Designing a minibinder against an Azospirillum EfeO-type cupredoxin-like domain

This site on the EfeO-type cupredoxin-like domain-containing protein from Azospirillum mixes acidic side chains and an arginine with nonpolar prolines, a valine and a phenylalanine. A binder has to cover the greasy parts without cutting the charges off from water or a partner. All structures and binding effects here are computational predictions, with no experimental measurements behind them.

Target sequence: MSAAASPTLAGDDPSFIIEFNDGTMSPQRLEVPADTRFELRLVNKGRTPAEFESLPLRKEKVLAPESESFMVIKGLDPGEYPFFDDFHPEAPPAVLVAK

Starting binder, 94 residues: DNRYYTLFFYDDDRFWVEITIRVDDDGRLYLYVRFRFDDDSETARDLRRLIRKLERKFNELLAQPDAIRLRDEERIRELLEAFRERLERFARRR

Co-folded model of the target and the binder:
Amino acid sequence: MSAAASPTLAGDDPSFIIEFNDGTMSPQRLEVPADTRFELRLVNKGRTPAEFESLPLRKEKVLAPESESFMVIKGLDPGEYPFFDDFHPEAPPAVLVAK
Amino acid sequence: DNRYYTLFFYDDDRFWVEITIRVDDDGRLYLYVRFRFDDDSETARDLRRLIRKLERKFNELLAQPDAIRLRDEERIRELLEAFRERLERFARRR
């Protein structure tokens, strides 16, 4: 049995906030470090449901009204990763920018 | 005791949709949809697909631990209206 084990480092990941408010998302452009694990905090300040949905990330998280959640994103290759709120499809999508 | 809150969305010529939220004795919320379509057009298939997607997403958010805080009537009516509004936007776009 040969498991190549690297030490697993425990520590604080960088954390970024995305706010939803009944069809708006802020910020519209969020810069995150490439090749780095990070946390996204998702805050729905609206009175309607919201959702973080990103096709290139293959990530989806629904948010009840006036709620918070989070997700951890593994290191991303440099590039742009659009996301949208499928409860409010009329709103322009936003983008994560890994660099 | 279970409580039931229902909202209808319909188009007399093409379809009707009955959206129900049930609140059980523990304050948990469940959403289910009954619907009927008069034809099998592309629009009917798209609307059916949208209804199923919304039903899944709403039940996903209602299953979250803090969703019990939405159990009063005002909040339930807001949820039902959010579902209806999303369907209405689809129908308006044609």

Each round mutates the current lead, initially this starting binder, and mutations carry forward only when the variant takes its place.

Round 1 tests K57E+L79N+A82S. Binder Lys57, in helix 1, forms salt bridges with target Glu51, Glu53 and Asp86 and lies against Val62 and Phe87. In helix 3, Leu79 covers target Pro49 and Pro65, and Ala82 grazes target Thr48 and Pro49. The variant comes out far behind in the prediction, with no reliable bound arrangement. Placing a carboxylate among acids probably causes repulsion, though the other mutations may contribute.

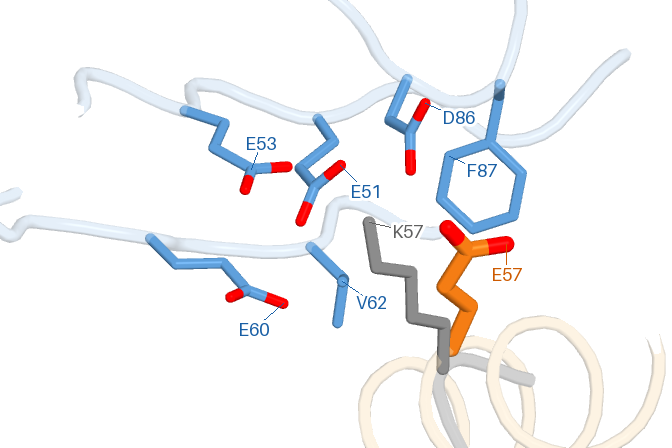
K57E laid onto the earlier pose, with the old side chain gray, the new one orange, and target Glu51, Glu53, Glu60, Val62, Asp86 and Phe87 blue. Each close-up shows one of several predicted models, with close polar atoms joined by dashes; the description keeps to bonds found in a majority of the models.

Round 2 tests L70V+R89G. Binder Leu70, in helix 2, brushes target Ala64 and Pro65, while Arg89 in helix 3 pairs with target Glu90. The predicted effect is negative. Neither replacement keeps a steady contact, and binder Arg69 loses its hydrogen bonds to the target backbone at Pro65 and Glu66. Both side chains may be too short to reach.

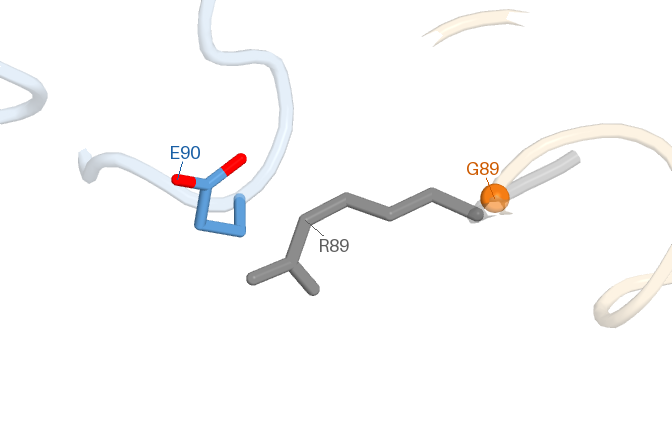
R89G with target Glu90.

Round 3 applies R89Y alone, replacing the same partner of target Glu90. It is predicted to boost binding and becomes the current lead. Tyr89 gives up the salt bridge but rests on target Pro89 as well as Glu90, suggesting that a ring's broad surface is worth more here than charge.

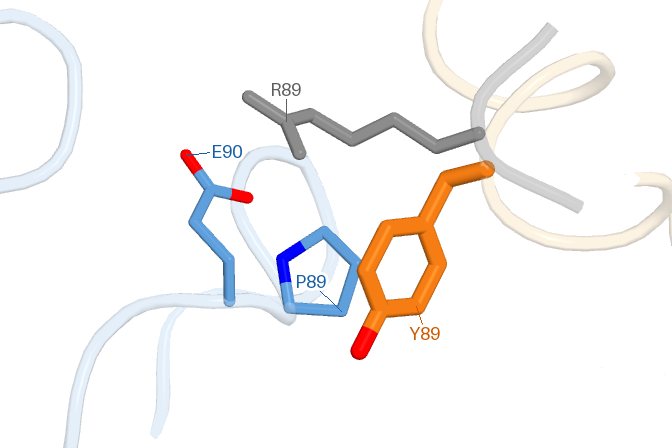
R89Y with target Pro89 and Glu90.

Round 4 tests K53R+A82L. Binder Lys53, in helix 1, pairs with target Asp86, and binder Ala82 just reaches target Pro49. The combination is expected to reduce affinity sharply. Arg53 keeps the salt bridge and Leu82 presses on Pro49, but binder Phe58 loses that proline, and binder Lys57 leaves target Val62 and Phe87. The leucine may be wedging its neighbors away.

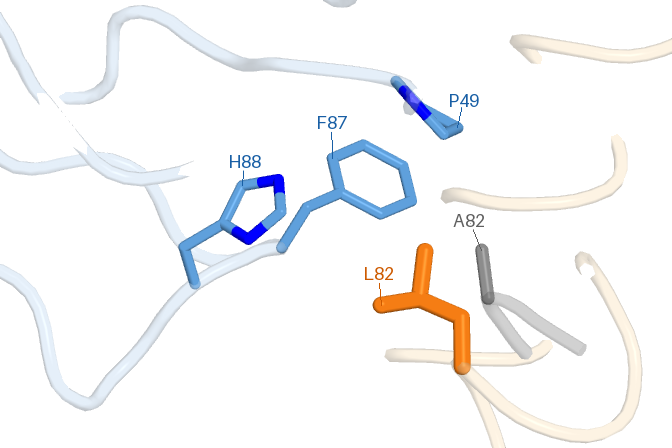
A82L with target Pro49, Phe87 and His88.

Round 5 combines A67M+L70F+L87V. Of the binder residues replaced, only Leu70 meets the target, lightly, at Ala64 and Pro65. The predicted effect is strongly negative. Met67 and Phe70 settle on those two residues, yet binder Lys57 and Phe58 lose the same packing as in round 4. Binder Val87 has no steady target contact, so any harm from it is probably indirect, perhaps through valine's poor fit in helices.

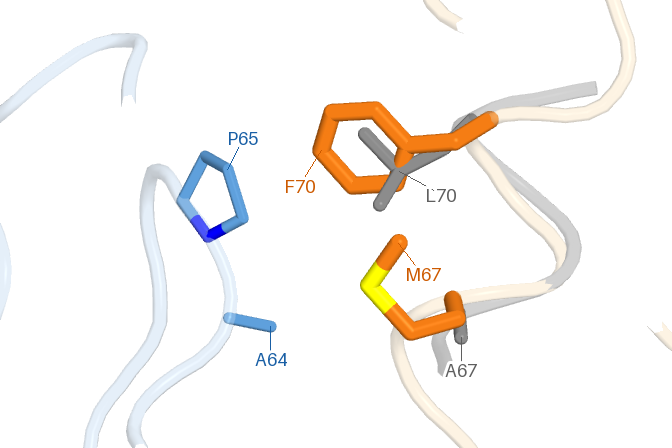
A67M+L70F with target Ala64 and Pro65.

Round 6 tests D26E+K53R. Binder Asp26 sits in a loop off the interface, and Lys53 pairs with target Asp86. The variant comes out ahead in the prediction, and both mutations are kept. Arg53 retains the bridge, Glu26 stays off the target, and binder Arg86 gains contact with target Phe87. Arginine's broad charged group may suit the aspartate, although its effect is not isolated. The result casts more suspicion on A82L in round 4.

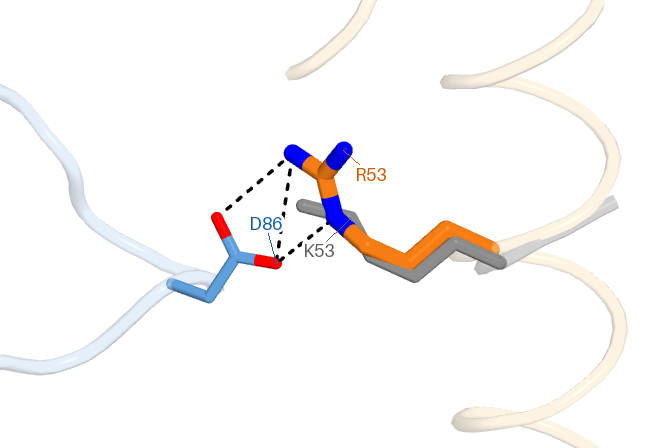
K53R with target Asp86.

Round 7 tries F58E+Q64T. Binder Phe58, in helix 1, lies against target Pro49 and Phe87, and the binder's loop residue Gln64 hydrogen-bonds to the backbone of target Val62. The pair is predicted to diminish binding greatly, and no dependable pose emerges. Burying a charge on a nonpolar patch is a likely cost, and threonine may be too short for the hydrogen bond.

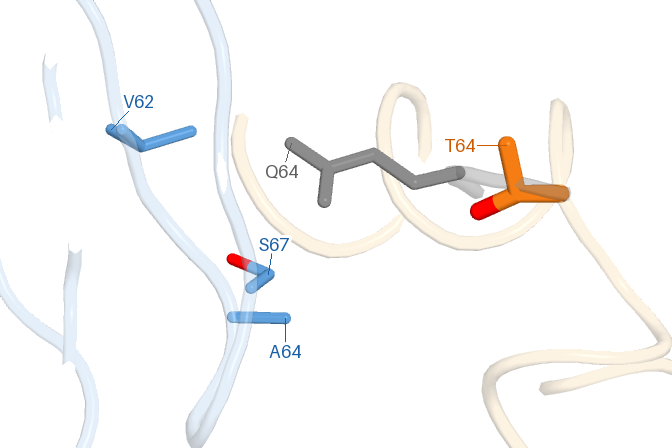
Q64T laid onto the earlier pose, with target Val62, Ala64 and Ser67.

Round 8 tests Y32E+L54M+A91V, in strand 3, helix 1 and helix 3 respectively. None of the old residues touches the target consistently. The set is expected to enhance affinity and passes into the current lead. Only Met54 gains a contact, with target Phe87. Its flexible thioether plausibly fits against the ring, but the three mutations share the credit.

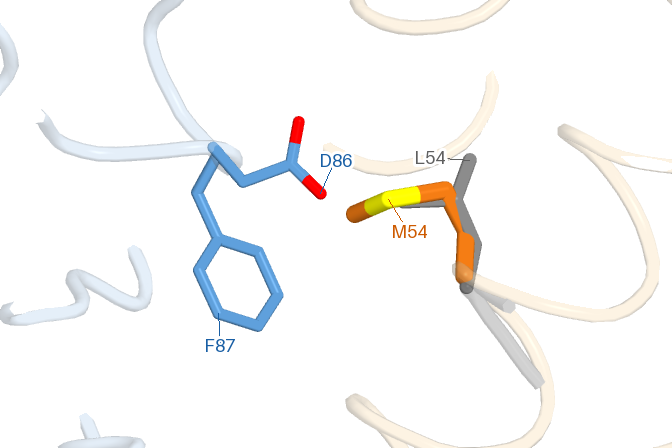
L54M with target Asp86 and Phe87.

Round 9 combines F15G+L62V+A82L. Binder Phe15, in strand 2, and Leu62, in helix 1, are off the interface, while Ala82 now rests on target Thr48. The prediction puts this variant far behind. Leu82 meets target Phe87, binder Met54 and Phe58 both lose that ring, and Phe58 also loses target Pro49. Crowding seems likely, and the other two mutations may loosen the binder's fold.

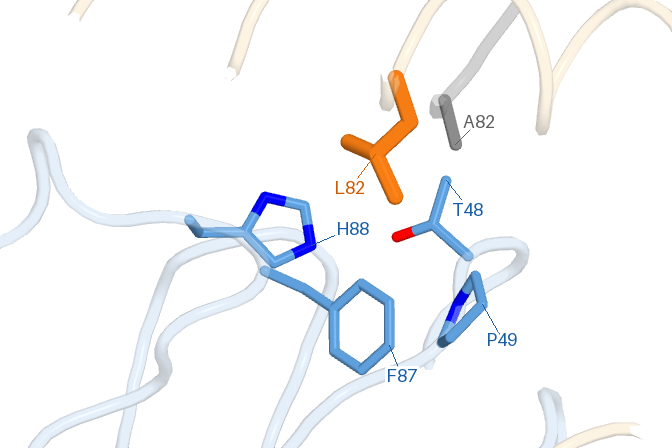
A82L with target Thr48, Pro49, Phe87 and His88.

Round 10 tests A67M+L70F in helix 2, where Ala67 has no lasting contact and Leu70 now sits on target Pro65. Predicted binding is about unchanged, and the current lead stays. Met67 reaches target Ala64 and Pro65, and Phe70 covers Pro65, but binder Phe58, Leu61 and Leu79 lose some packing, so gains and losses may cancel. This points toward L87V in round 5, although the lead has changed since then.

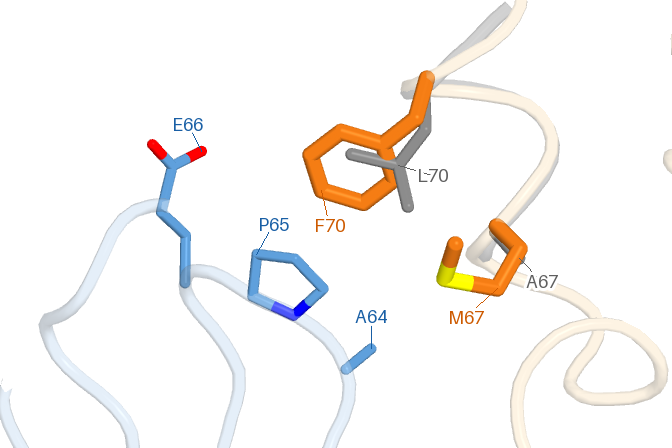
A67M+L70F with target Ala64, Pro65 and Glu66.

Round 11 applies E78W to a helix 3 glutamate that forms a salt bridge with target Arg47. The predicted effect is roughly neutral, and the mutation is not kept. Trp78 lies against Arg47, while binder Arg75 no longer sits near that like charge. The new packing and reduced repulsion may offset the lost bridge.

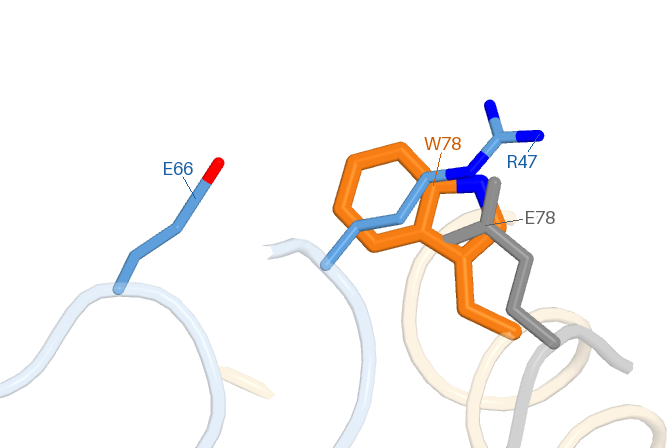
E78W with target Arg47 and Glu66.

Round 12 tests R69M+L70E+E78M. Binder Arg69 bonds to the backbone of target Pro65 and Glu66, Leu70 covers that proline, and Glu78 pairs with target Arg47. The set is predicted to diminish binding. Met78 still touches Arg47, but Met69 and Glu70 lose hold of the target. Since position 78 tolerates losing its charge in round 11, the helix 2 changes are the likelier cause.

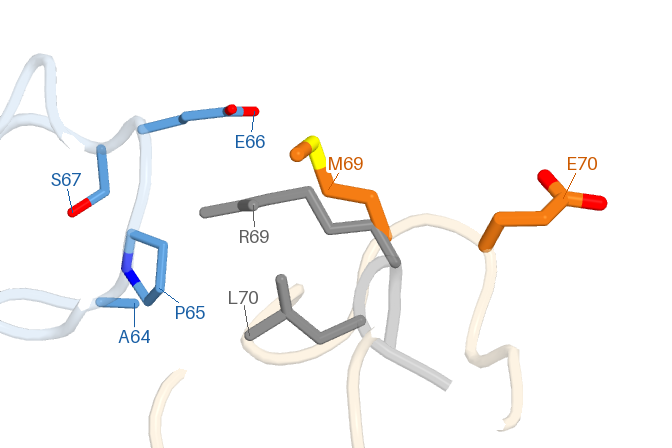
R69M+L70E with target Ala64, Pro65, Glu66 and Ser67.

Round 13 pairs L70F+A82L, replacing residues that rest on target Pro65 and Thr48 respectively. It comes out behind in the prediction. Phe70 keeps Pro65 and Leu82 meets target Pro49, while binder Phe58 loses Pro49 and binder Leu61 loses target Phe87. Every A82L variant has now separated Phe58 from Pro49, which fits crowding, though that loss also occurs without A82L.

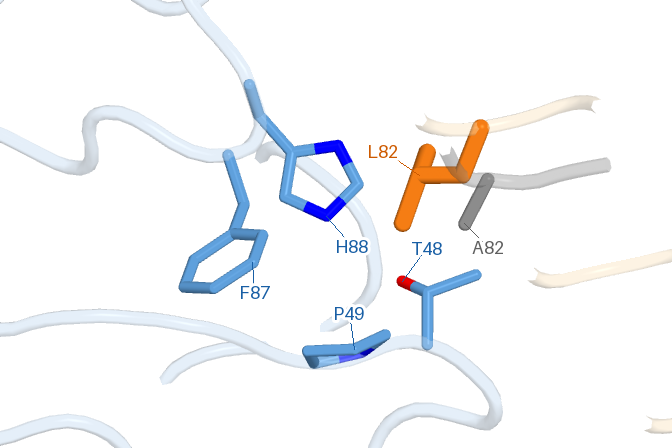
A82L with target Thr48, Pro49, Phe87 and His88.

Round 14 applies M54W to the methionine lying on target Phe87. A large drop in affinity is expected. Trp54 touches target Asp86 and Phe87, but binder Lys57 and Leu61 lose Phe87, and binder Phe58 loses target Pro49. The rigid indole appears too bulky for a space that accepts leucine or methionine.

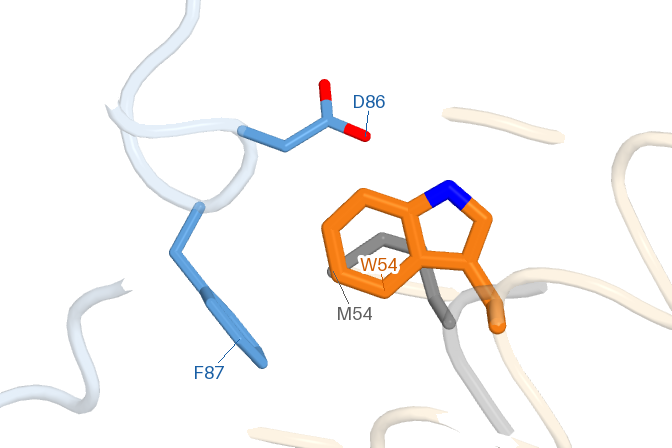
M54W with target Asp86 and Phe87.

Round 15 applies A82R to the alanine resting on target Thr48. The predicted effect is negative. Arg82 reaches target Pro49 and His88 and hydrogen-bonds to the backbone of Phe87, gains that do not explain the result. Stripping water from a large charged group in a tight space may cost more than they return.

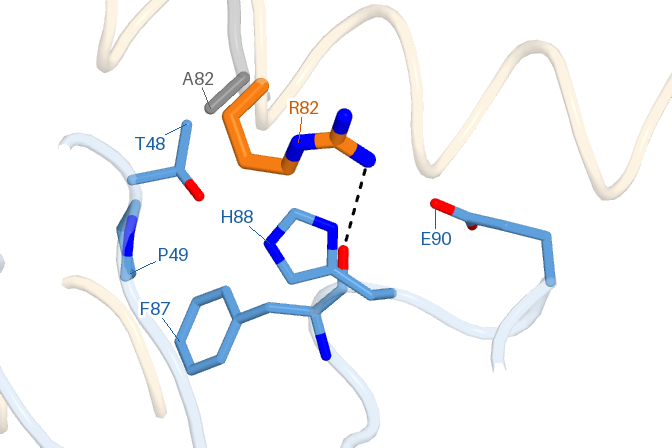
A82R with target Thr48, Pro49, Phe87, His88 and Glu90.

Round 16 tests R69E+E74D+R86H. Binder Arg69 bonds to the target backbone at Pro65 and Glu66. In helix 3, Glu74 pairs with target Arg47, and Arg86 holds target Asp86 by both side chain and backbone while lying on Phe87 and Pro89. The variant falls far behind in the prediction. Glu69 and Asp74 make no steady contact, and His86 keeps only Pro89. Shorter reach and lost positive charge probably both matter.

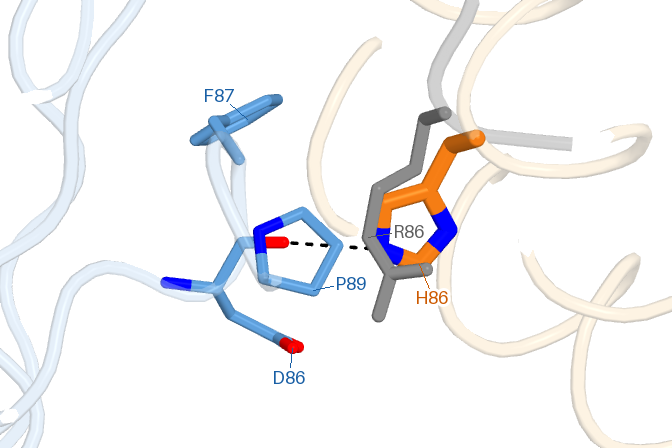
R86H with target Asp86, Phe87 and Pro89.

The best design overall is the round 8 lead, carrying D26E+Y32E+K53R+L54M+R89Y+A91V. It comes out far ahead of the start in the prediction, with a confidently modelled interface.

Final sequence: DNRYYTLFFYDDDRFWVEITIRVDDEGRLYLEVRFRFDDDSETARDLRRLIRRMERKFNELLAQPDAIRLRDEERIRELLEAFRERLEYFVRRR

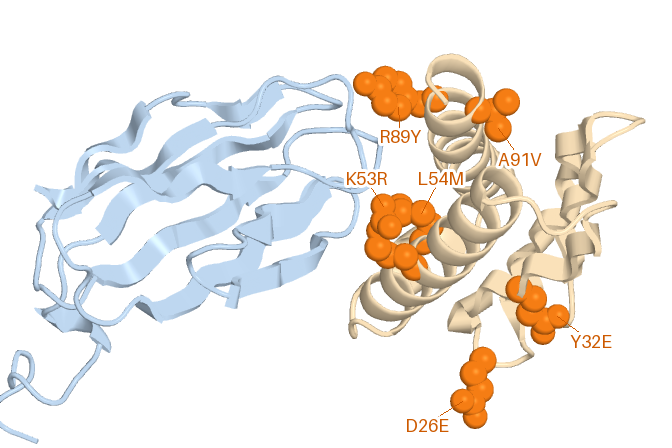
The final complex, with the target pale blue, the binder pale orange and side chains that differ from the start as orange spheres.

The predictions favor a closely fitted nonpolar center, with binder Met54, Phe58, Leu61 and Leu79 together covering target Pro49, Phe87 and Pro65. Around it they favor long positive side chains, with binder Arg53, Arg56, Lys57 and Arg86 facing the acidic cluster of target Glu51, Glu53, Glu60 and Asp86. At the edges, they favor tyrosine at binder position 89 against target Pro89 and Glu90, and a hydrogen-bond donor at 69 and a sizable nonpolar residue at 70 beside target Pro65. Binder Glu74 and Glu78 meet target Arg47, though 78 also accepts tryptophan. The changes to avoid, judging partly from combined mutations, are acids at binder positions 57, 58, 69 and 70, tryptophan at 54, and bulk at 82. On this surface, a new contact that displaces the central packing tends to lower predicted affinity.